A tryptophan, with a tyrosine beside it, marks one end of the binding site on the DUF1700 domain-containing protein from Streptococcus. From there the site runs along helices that mix aliphatic and charged side chains. All structures and outcomes described here come from computation, and none has been measured.

Target sequence: MTKVEYLAKLDWYLRKLPKDDYQEAMDYFREYFDESGPENEEAVIAELGTPKEAARDIISRLLDEKIIDADATETPKKMGNNGLDC

Starting binder sequence: SMVAMLQAELRRTKREVEALMSPEAAGSGEGPPSPEEEALHDRVMALVARANRTSARLKRLQRILAAQ

Predicted complex (target, then binder):
């Protein structure tokens, strides 16, 4: 399976995500391949697993981020956002 | 409380998504998607959309509570 075919299958799994989540996920995989280079394409695919497994892992990570954000905002945190207030 | 209820909903939604996409669920990810795989994935995407709505509700509610 080529990088192009792998990314096309990931696109099928991820295309119905909200736009920001979709872009974040696809950018993660593109950067992962770019950092490894074309000579390591087969090794990257073997490491990531099937497109379904990779899609499941990234969707689970996106959902974890929402859970962490929900838990972290139980007490308002003013520092580290884009303004002085939350 | 409403905050705790919405947090629990997010966790339940994540668990259901993980189950629907488990290796034992329909589809190996190696062939063209079957109608069964498409239906299952549509359900996953509906759950993700639900999680996004729940997260947005939590953020709005928590901002209101922080202003008290």
């Amino acid at each position: 399976m080529t990088k192009v075919e792998y990314l096309a299958k990931l696109d099928w799994y991820l295309r119905k995500l909200p736009k920001d989540d979709y872009q974040e996920a696809m950018d993660y995989f593109r950067e992962y391949f770019d950092e490894s280079g074309p000579e390591n394409e087969e090794a990257v695919i073997a490491e990531l697993g099937t497109p379904k497994e990779a899609a499941r892992d990234i969707i689970s990570r996106l959902l974890d981020e929402k859970i962490i954000d929900a838990d972290a905002t139980e007490t308002p945190k003013k520092m580290g956002n884009n303004g002085l207030d939350c | 409380s409403m905050v705790a209820m919405l947090q629990a909903e997010l966790r339940r939604t994540k668990r259901e998504v993980e189950a629907l996409m488990s290796p034992e669920a329909a589809g190996s990810g190696e062939g063209p998607p079957s109608p069964e795989e498409e239906a299952l994935h549509d359900r996953v995407m509906a759950l993700v959309a639900r999680a996004n709505r729940t997260s947005a509700r939590l953020k709005r509610l928590q901002r209101i509570l922080a202003a008290q």

The 68-residue minibinder has two helices joined by a long loop. Its first helix lies along target Leu63, Asp64 and Ile67, its loop passes target Lys52 and Trp12, and its second helix runs from target Tyr13 to Thr73. Each mutant is made from the current lead, initially this starting binder, and compared with it.

The first mutant has asparagine in place of Lys14, phenylalanine in place of both Glu30 and Pro33, and tyrosine in place of Ser55. The modelled interaction gets weaker. Binder Asn14 makes a hydrogen bond to target Asp64 where lysine made a salt bridge, and some loop backbone bonds to target Lys52 disappear. The new rings all find contacts, but these apparently do not compensate.

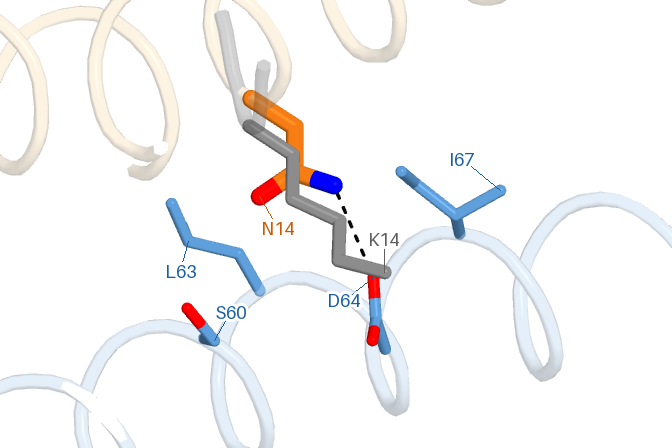
Asparagine in place of Lys14 near target Ser60, Leu63, Asp64 and Ile67, with the old side chain gray, the new one orange and target residues blue. Throughout, dashed lines are the polar contacts of just the one model drawn; the text counts only contacts that most of the models share.

With tyrosine in place of Ala26 and leucine in place of Gln62, the modelled interaction is essentially unchanged, and neither mutation is kept. The tyrosine rests against target Lys52. The leucine still touches target Thr73 but cannot make glutamine's hydrogen bonds to it and to the Ala70 backbone, so gains and losses may cancel.

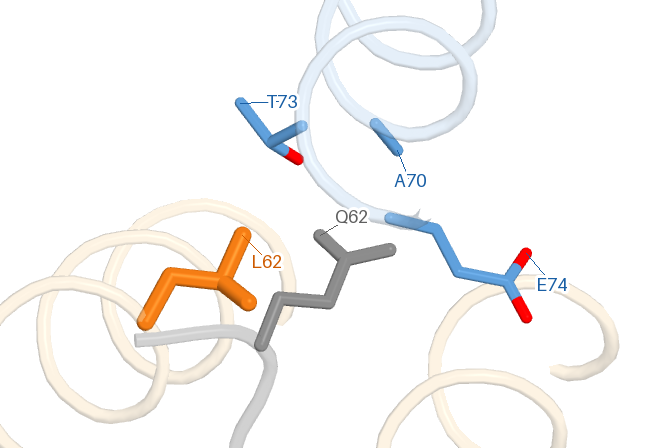
Leucine in place of Gln62, beside target Ala70, Thr73 and Glu74.

Tyrosine in place of Glu37 weakens the modelled interaction. The glutamate only grazes target Trp12, whereas the tyrosine lies against target Tyr13 and bonds to its backbone. The binder shifts, however, and its Arg11 loses a salt bridge to target Asp71. A local gain seems to cost the fit at the far end.

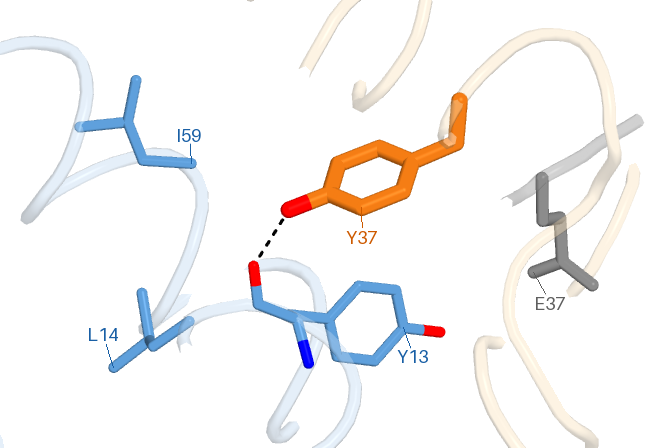
Tyrosine in place of Glu37 near target Tyr13, Leu14 and Ile59, with the old binder overlaid on the new pose.

Aspartate in place of Arg11, together with tyrosine in place of His41, leaves the modelled interaction about level, and the current lead stays. The salt bridge to target Asp71 and the histidine's bond to the target Tyr13 backbone both go. New contacts between the binder loop and target Trp12, Thr50 and Lys52 may offset them.

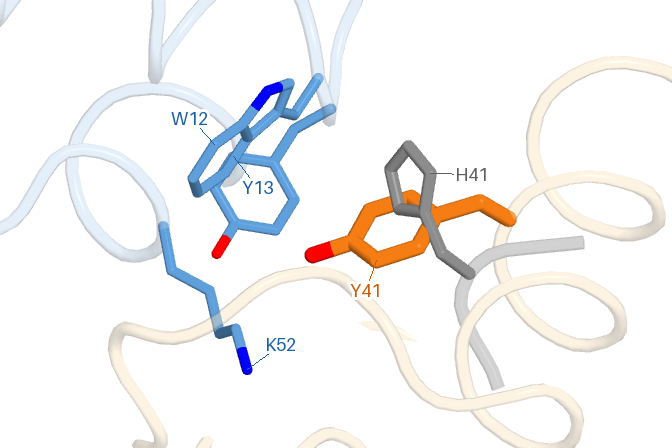
Tyrosine in place of His41, with target Trp12, Tyr13 and Lys52.

With tyrosine in place of Ala49, the modelled interaction gets stronger, and this mutant becomes the current lead. Alanine has no lasting contact with the target. The tyrosine reaches target Leu17 and Pro18 and hydrogen-bonds to the backbone of Lys16. It probably helps by covering nonpolar surface that a methyl group cannot reach while offering a polar tip to the main chain.

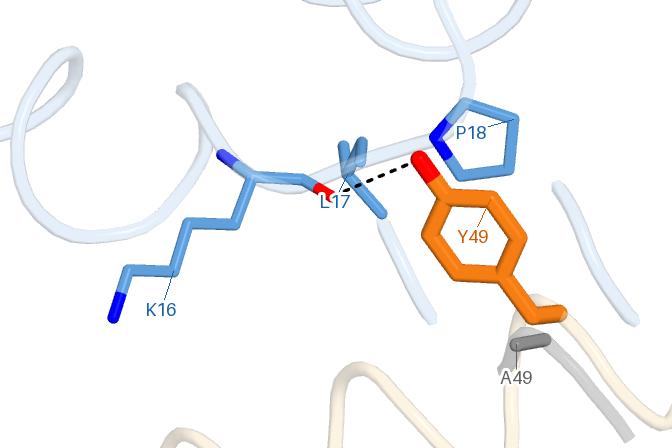
Tyrosine in place of Ala49, next to target Lys16, Leu17 and Pro18.

The next mutant carries serine in place of Gln7, tyrosine in place of Glu18, glutamine in place of Gly27 and valine in place of His41. Its modelled interaction is weaker. Every mutated position gives up hydrogen bonding: 7 to target Ala70, 18 to Arg56 and Ser60, 27 to Lys52, and 41 to Tyr13. The combined loss is a plausible cause, though no one mutation can be blamed.

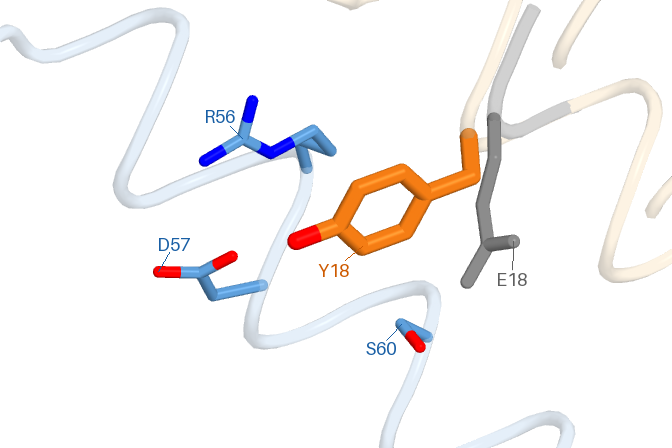
Tyrosine in place of Glu18, alongside target Arg56, Asp57 and Ser60.

Phenylalanine in place of Met21 and tyrosine in place of Ser55 strengthen the modelled interaction, and both are carried forward. Like methionine, the phenylalanine sits against target Arg56 and Ile59. Where serine hardly reaches target Lys66, the tyrosine lies along it and hydrogen-bonds to target Asp69, which also pairs with binder Lys59. The same tyrosine occurs in the first mutant, so it does not ensure a gain.

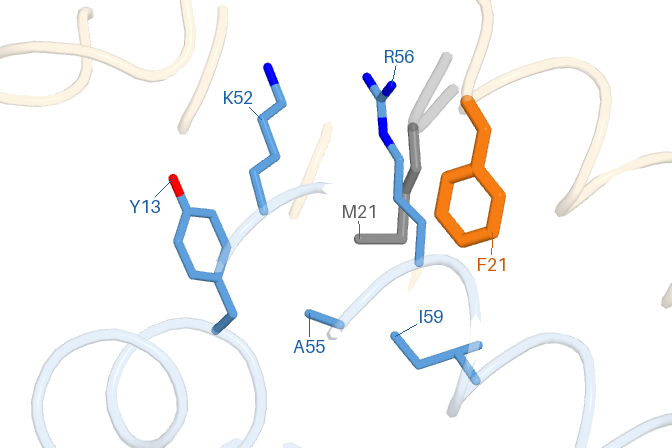
Phenylalanine in place of Met21, among target Tyr13, Lys52, Ala55, Arg56 and Ile59.

Another mutant combines arginine in place of Gln7, aspartate in place of Glu18, glutamate in place of Gly31 and leucine in place of His41. The modelled interaction gets stronger, and all four enter the current lead. The arginine turns a hydrogen bond with target Asp71 into a salt bridge and bonds to the backbone of Thr73 as well as Ala70. The aspartate preserves the bond to target Ser60, the glutamate merely brushes target Trp12, and the leucine retains only packing against target Tyr13. Arginine is the likeliest contributor, but it is not tested alone.

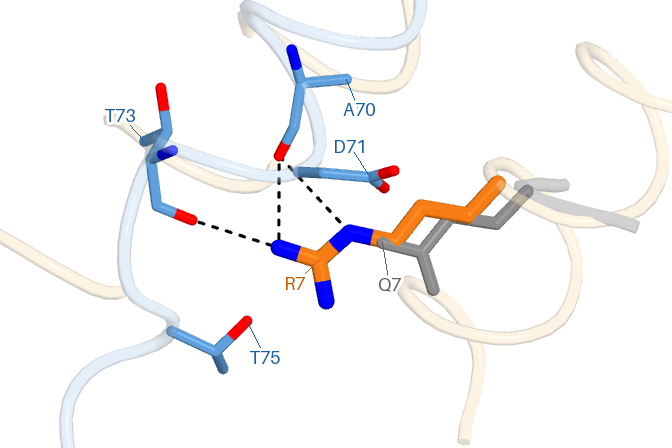
Arginine in place of Gln7, with target Ala70, Asp71, Thr73 and Thr75.

With phenylalanine in place of Met2, lysine in place of Val17, valine in place of Leu61 and isoleucine in place of Leu65, the modelled interaction weakens. Binder positions 2 and 65 both let go of target Leu84, and 65 also leaves target Pro76. The lysine touches more of the target than valine does, but brings a charge close to the nonpolar Ile59 and Leu63 there. Either effect could be responsible.

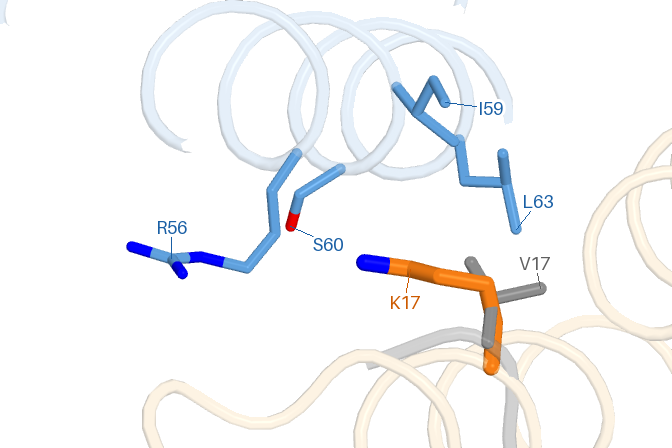
Lysine in place of Val17, near target Arg56, Ile59, Ser60 and Leu63.

Lysine in place of Ser1 and tryptophan in place of Glu37 make the modelled interaction much weaker. Position 1 loses its faint contact with the target's tail. The tryptophan presses against target Tyr13 and Lys52, which glutamate only skims, and the binder moves, its Arg7 losing the bond to target Ala70. As with the earlier tyrosine, a large ring at 37 appears to displace the binder.

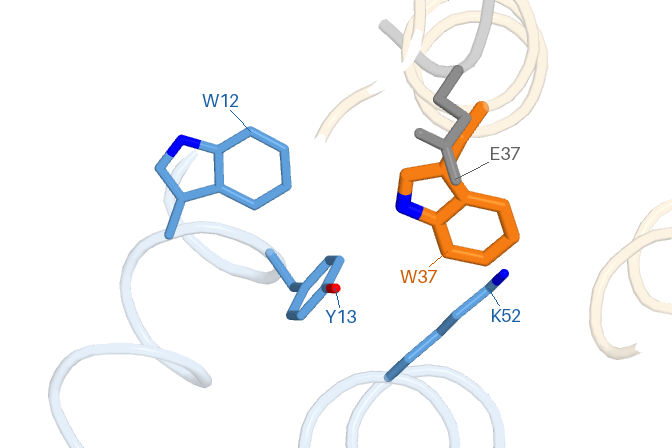
Tryptophan in place of Glu37, beside target Trp12, Tyr13 and Lys52.

With lysine in place of Leu10 as the only mutation, the modelled interaction gets far weaker. Leucine nestles against target Lys66 and Ile67. The lysine still touches Ile67 and gains a salt bridge to target Asp64, yet binder Arg11 loses target Ile67 and Asp71, and binder Arg7 its bond to Ala70. The leucine probably seats this stretch of helix in a way that a new charge pair cannot.

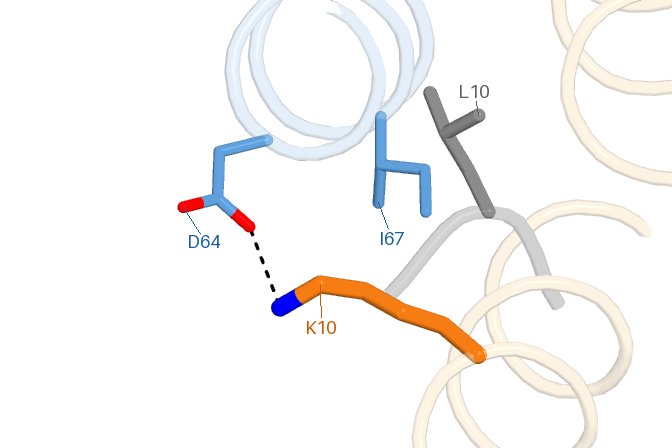
Lysine in place of Leu10 near target Asp64 and Ile67, with the old binder overlaid on the new pose.

Aspartate in place of Ser22 makes no appreciable difference to the modelled interaction and is not retained. Serine lies at the fringe of target Arg56, and aspartate at the fringe of target Lys52. Although both neighbours are basic, no salt bridge forms.

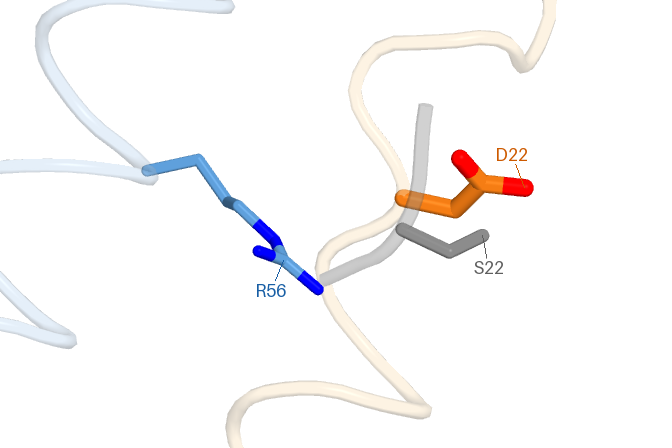
Aspartate in place of Ser22, shown with target Arg56.

Threonine in place of Gly27, paired with glutamate in place of Gln62, gives a weaker modelled interaction. Position 27 stays marginal to target Lys52. The glutamate remains against target Thr73 but loses the bond to the Ala70 backbone, presumably because a carboxylate cannot donate to a carbonyl. The earlier leucine loses that bond too, with no net penalty, so the added charge or the loss of the flexible glycine may matter more.

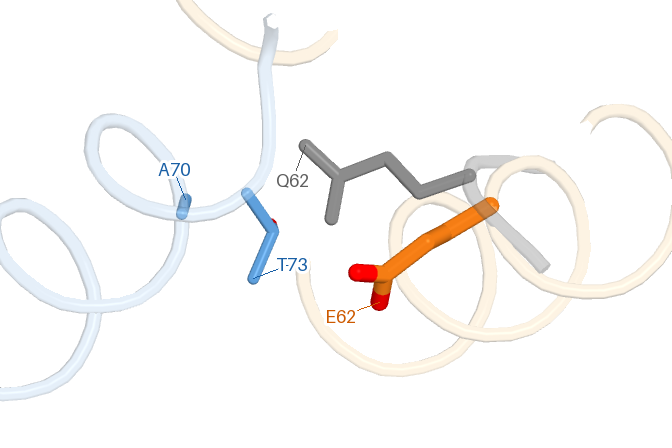
Glutamate in place of Gln62, next to target Ala70 and Thr73.

With glutamate in place of Met45, the modelled interaction becomes weaker. Methionine covers target Lys16 and Leu17, while glutamate touches only the lysine and forms no salt bridge with it. This spot seems to call for a nonpolar side chain despite the nearby positive charge.

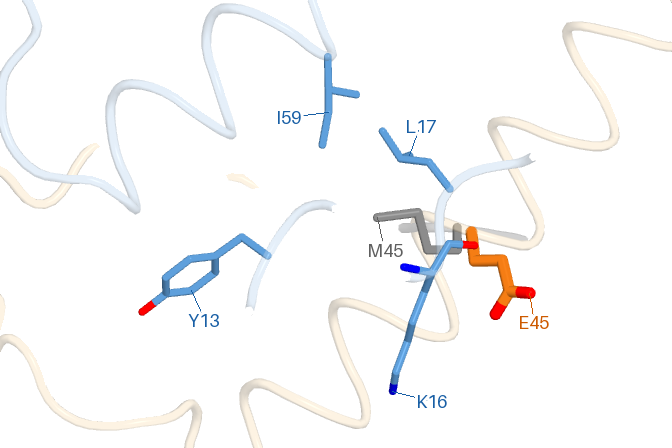
Glutamate in place of Met45, among target Tyr13, Lys16, Leu17 and Ile59.

Aspartate in place of Ser22 returns, now with isoleucine in place of Val44. The modelled interaction holds about steady, and the current lead is unchanged. Neither new side chain has a persistent contact with the target, and the old ones have little or none to lose.

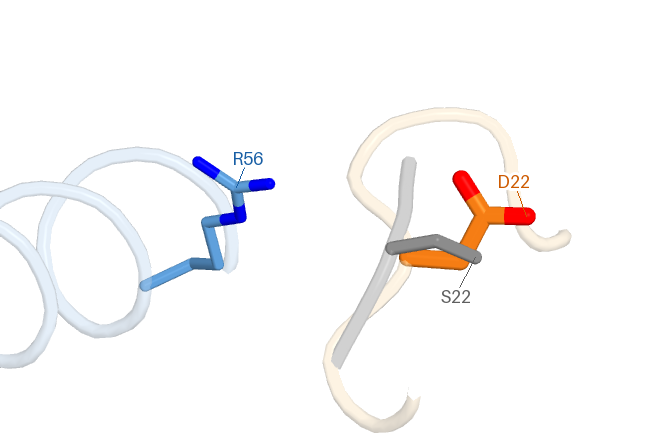
Aspartate in place of Ser22 in the double mutant, with target Arg56.

A further mutant has serine in place of Asp18, methionine in place of Phe21, threonine in place of Ser22 and methionine in place of Tyr55. The modelled interaction stays much the same, and none is adopted. Hydrogen bonds to target Ser60 and Asp69 vanish, but binder Met21 still covers target Arg56 and Ile59, and binder Met55 spans target Lys66, Asp69 and Ala70. This suggests that packing at 21 and 55 matters more than having a ring.

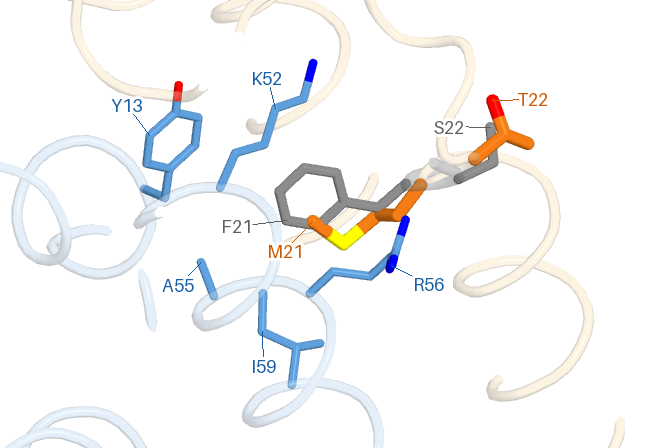
Methionine in place of Phe21 and threonine in place of Ser22, near target Tyr13, Lys52, Ala55, Arg56 and Ile59.

The best design overall is the current lead, which differs from the start by Arg7, Asp18, Phe21, Glu31, Leu41, Tyr49 and Tyr55. Its modelled interaction is far stronger than that of the starting binder, and its interface is predicted with confidence.

Final binder sequence: SMVAMLRAELRRTKREVDALFSPEAAGSGEEPPSPEEEALLDRVMALVYRANRTYARLKRLQRILAAQ

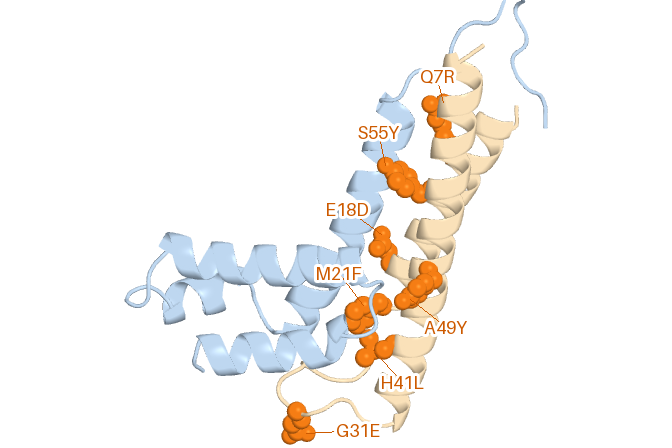
The whole final complex, with the target pale blue, the binder pale orange and side chains that differ from the start as orange spheres.

Against this target, the predictions favor nonpolar contacts on both binder helices, bordered by complementary charges. On the first helix, binder Leu10 and Val17 cover target Ile67 and Leu63, while binder Arg7, Arg11 and Lys14 pair with target Asp71 and Asp64, although Arg11 is replaceable in one combination. On the second, binder Met45, Val48 and Tyr49 cover the target's Lys16 to Pro18 stretch, and binder Glu38 and Asp42 meet the basic patch of target Arg15 and Lys16. Single mutations give the firmest guidance, favoring hydrophobic side chains at binder positions 10 and 45 and tyrosine over alanine at 49. Combined mutations suggest a large uncharged side chain at 21 and 55, and an arginine at 7.

The predictions disfavor lysine at binder position 10 and glutamate at 45, even with an opposite charge close by, and large aromatic residues at 37, which accompany a shift of the whole binder. The changes tried at 22 and 44 offer little. A new contact is expected to help most when it reaches unused target surface and leaves both helices seated.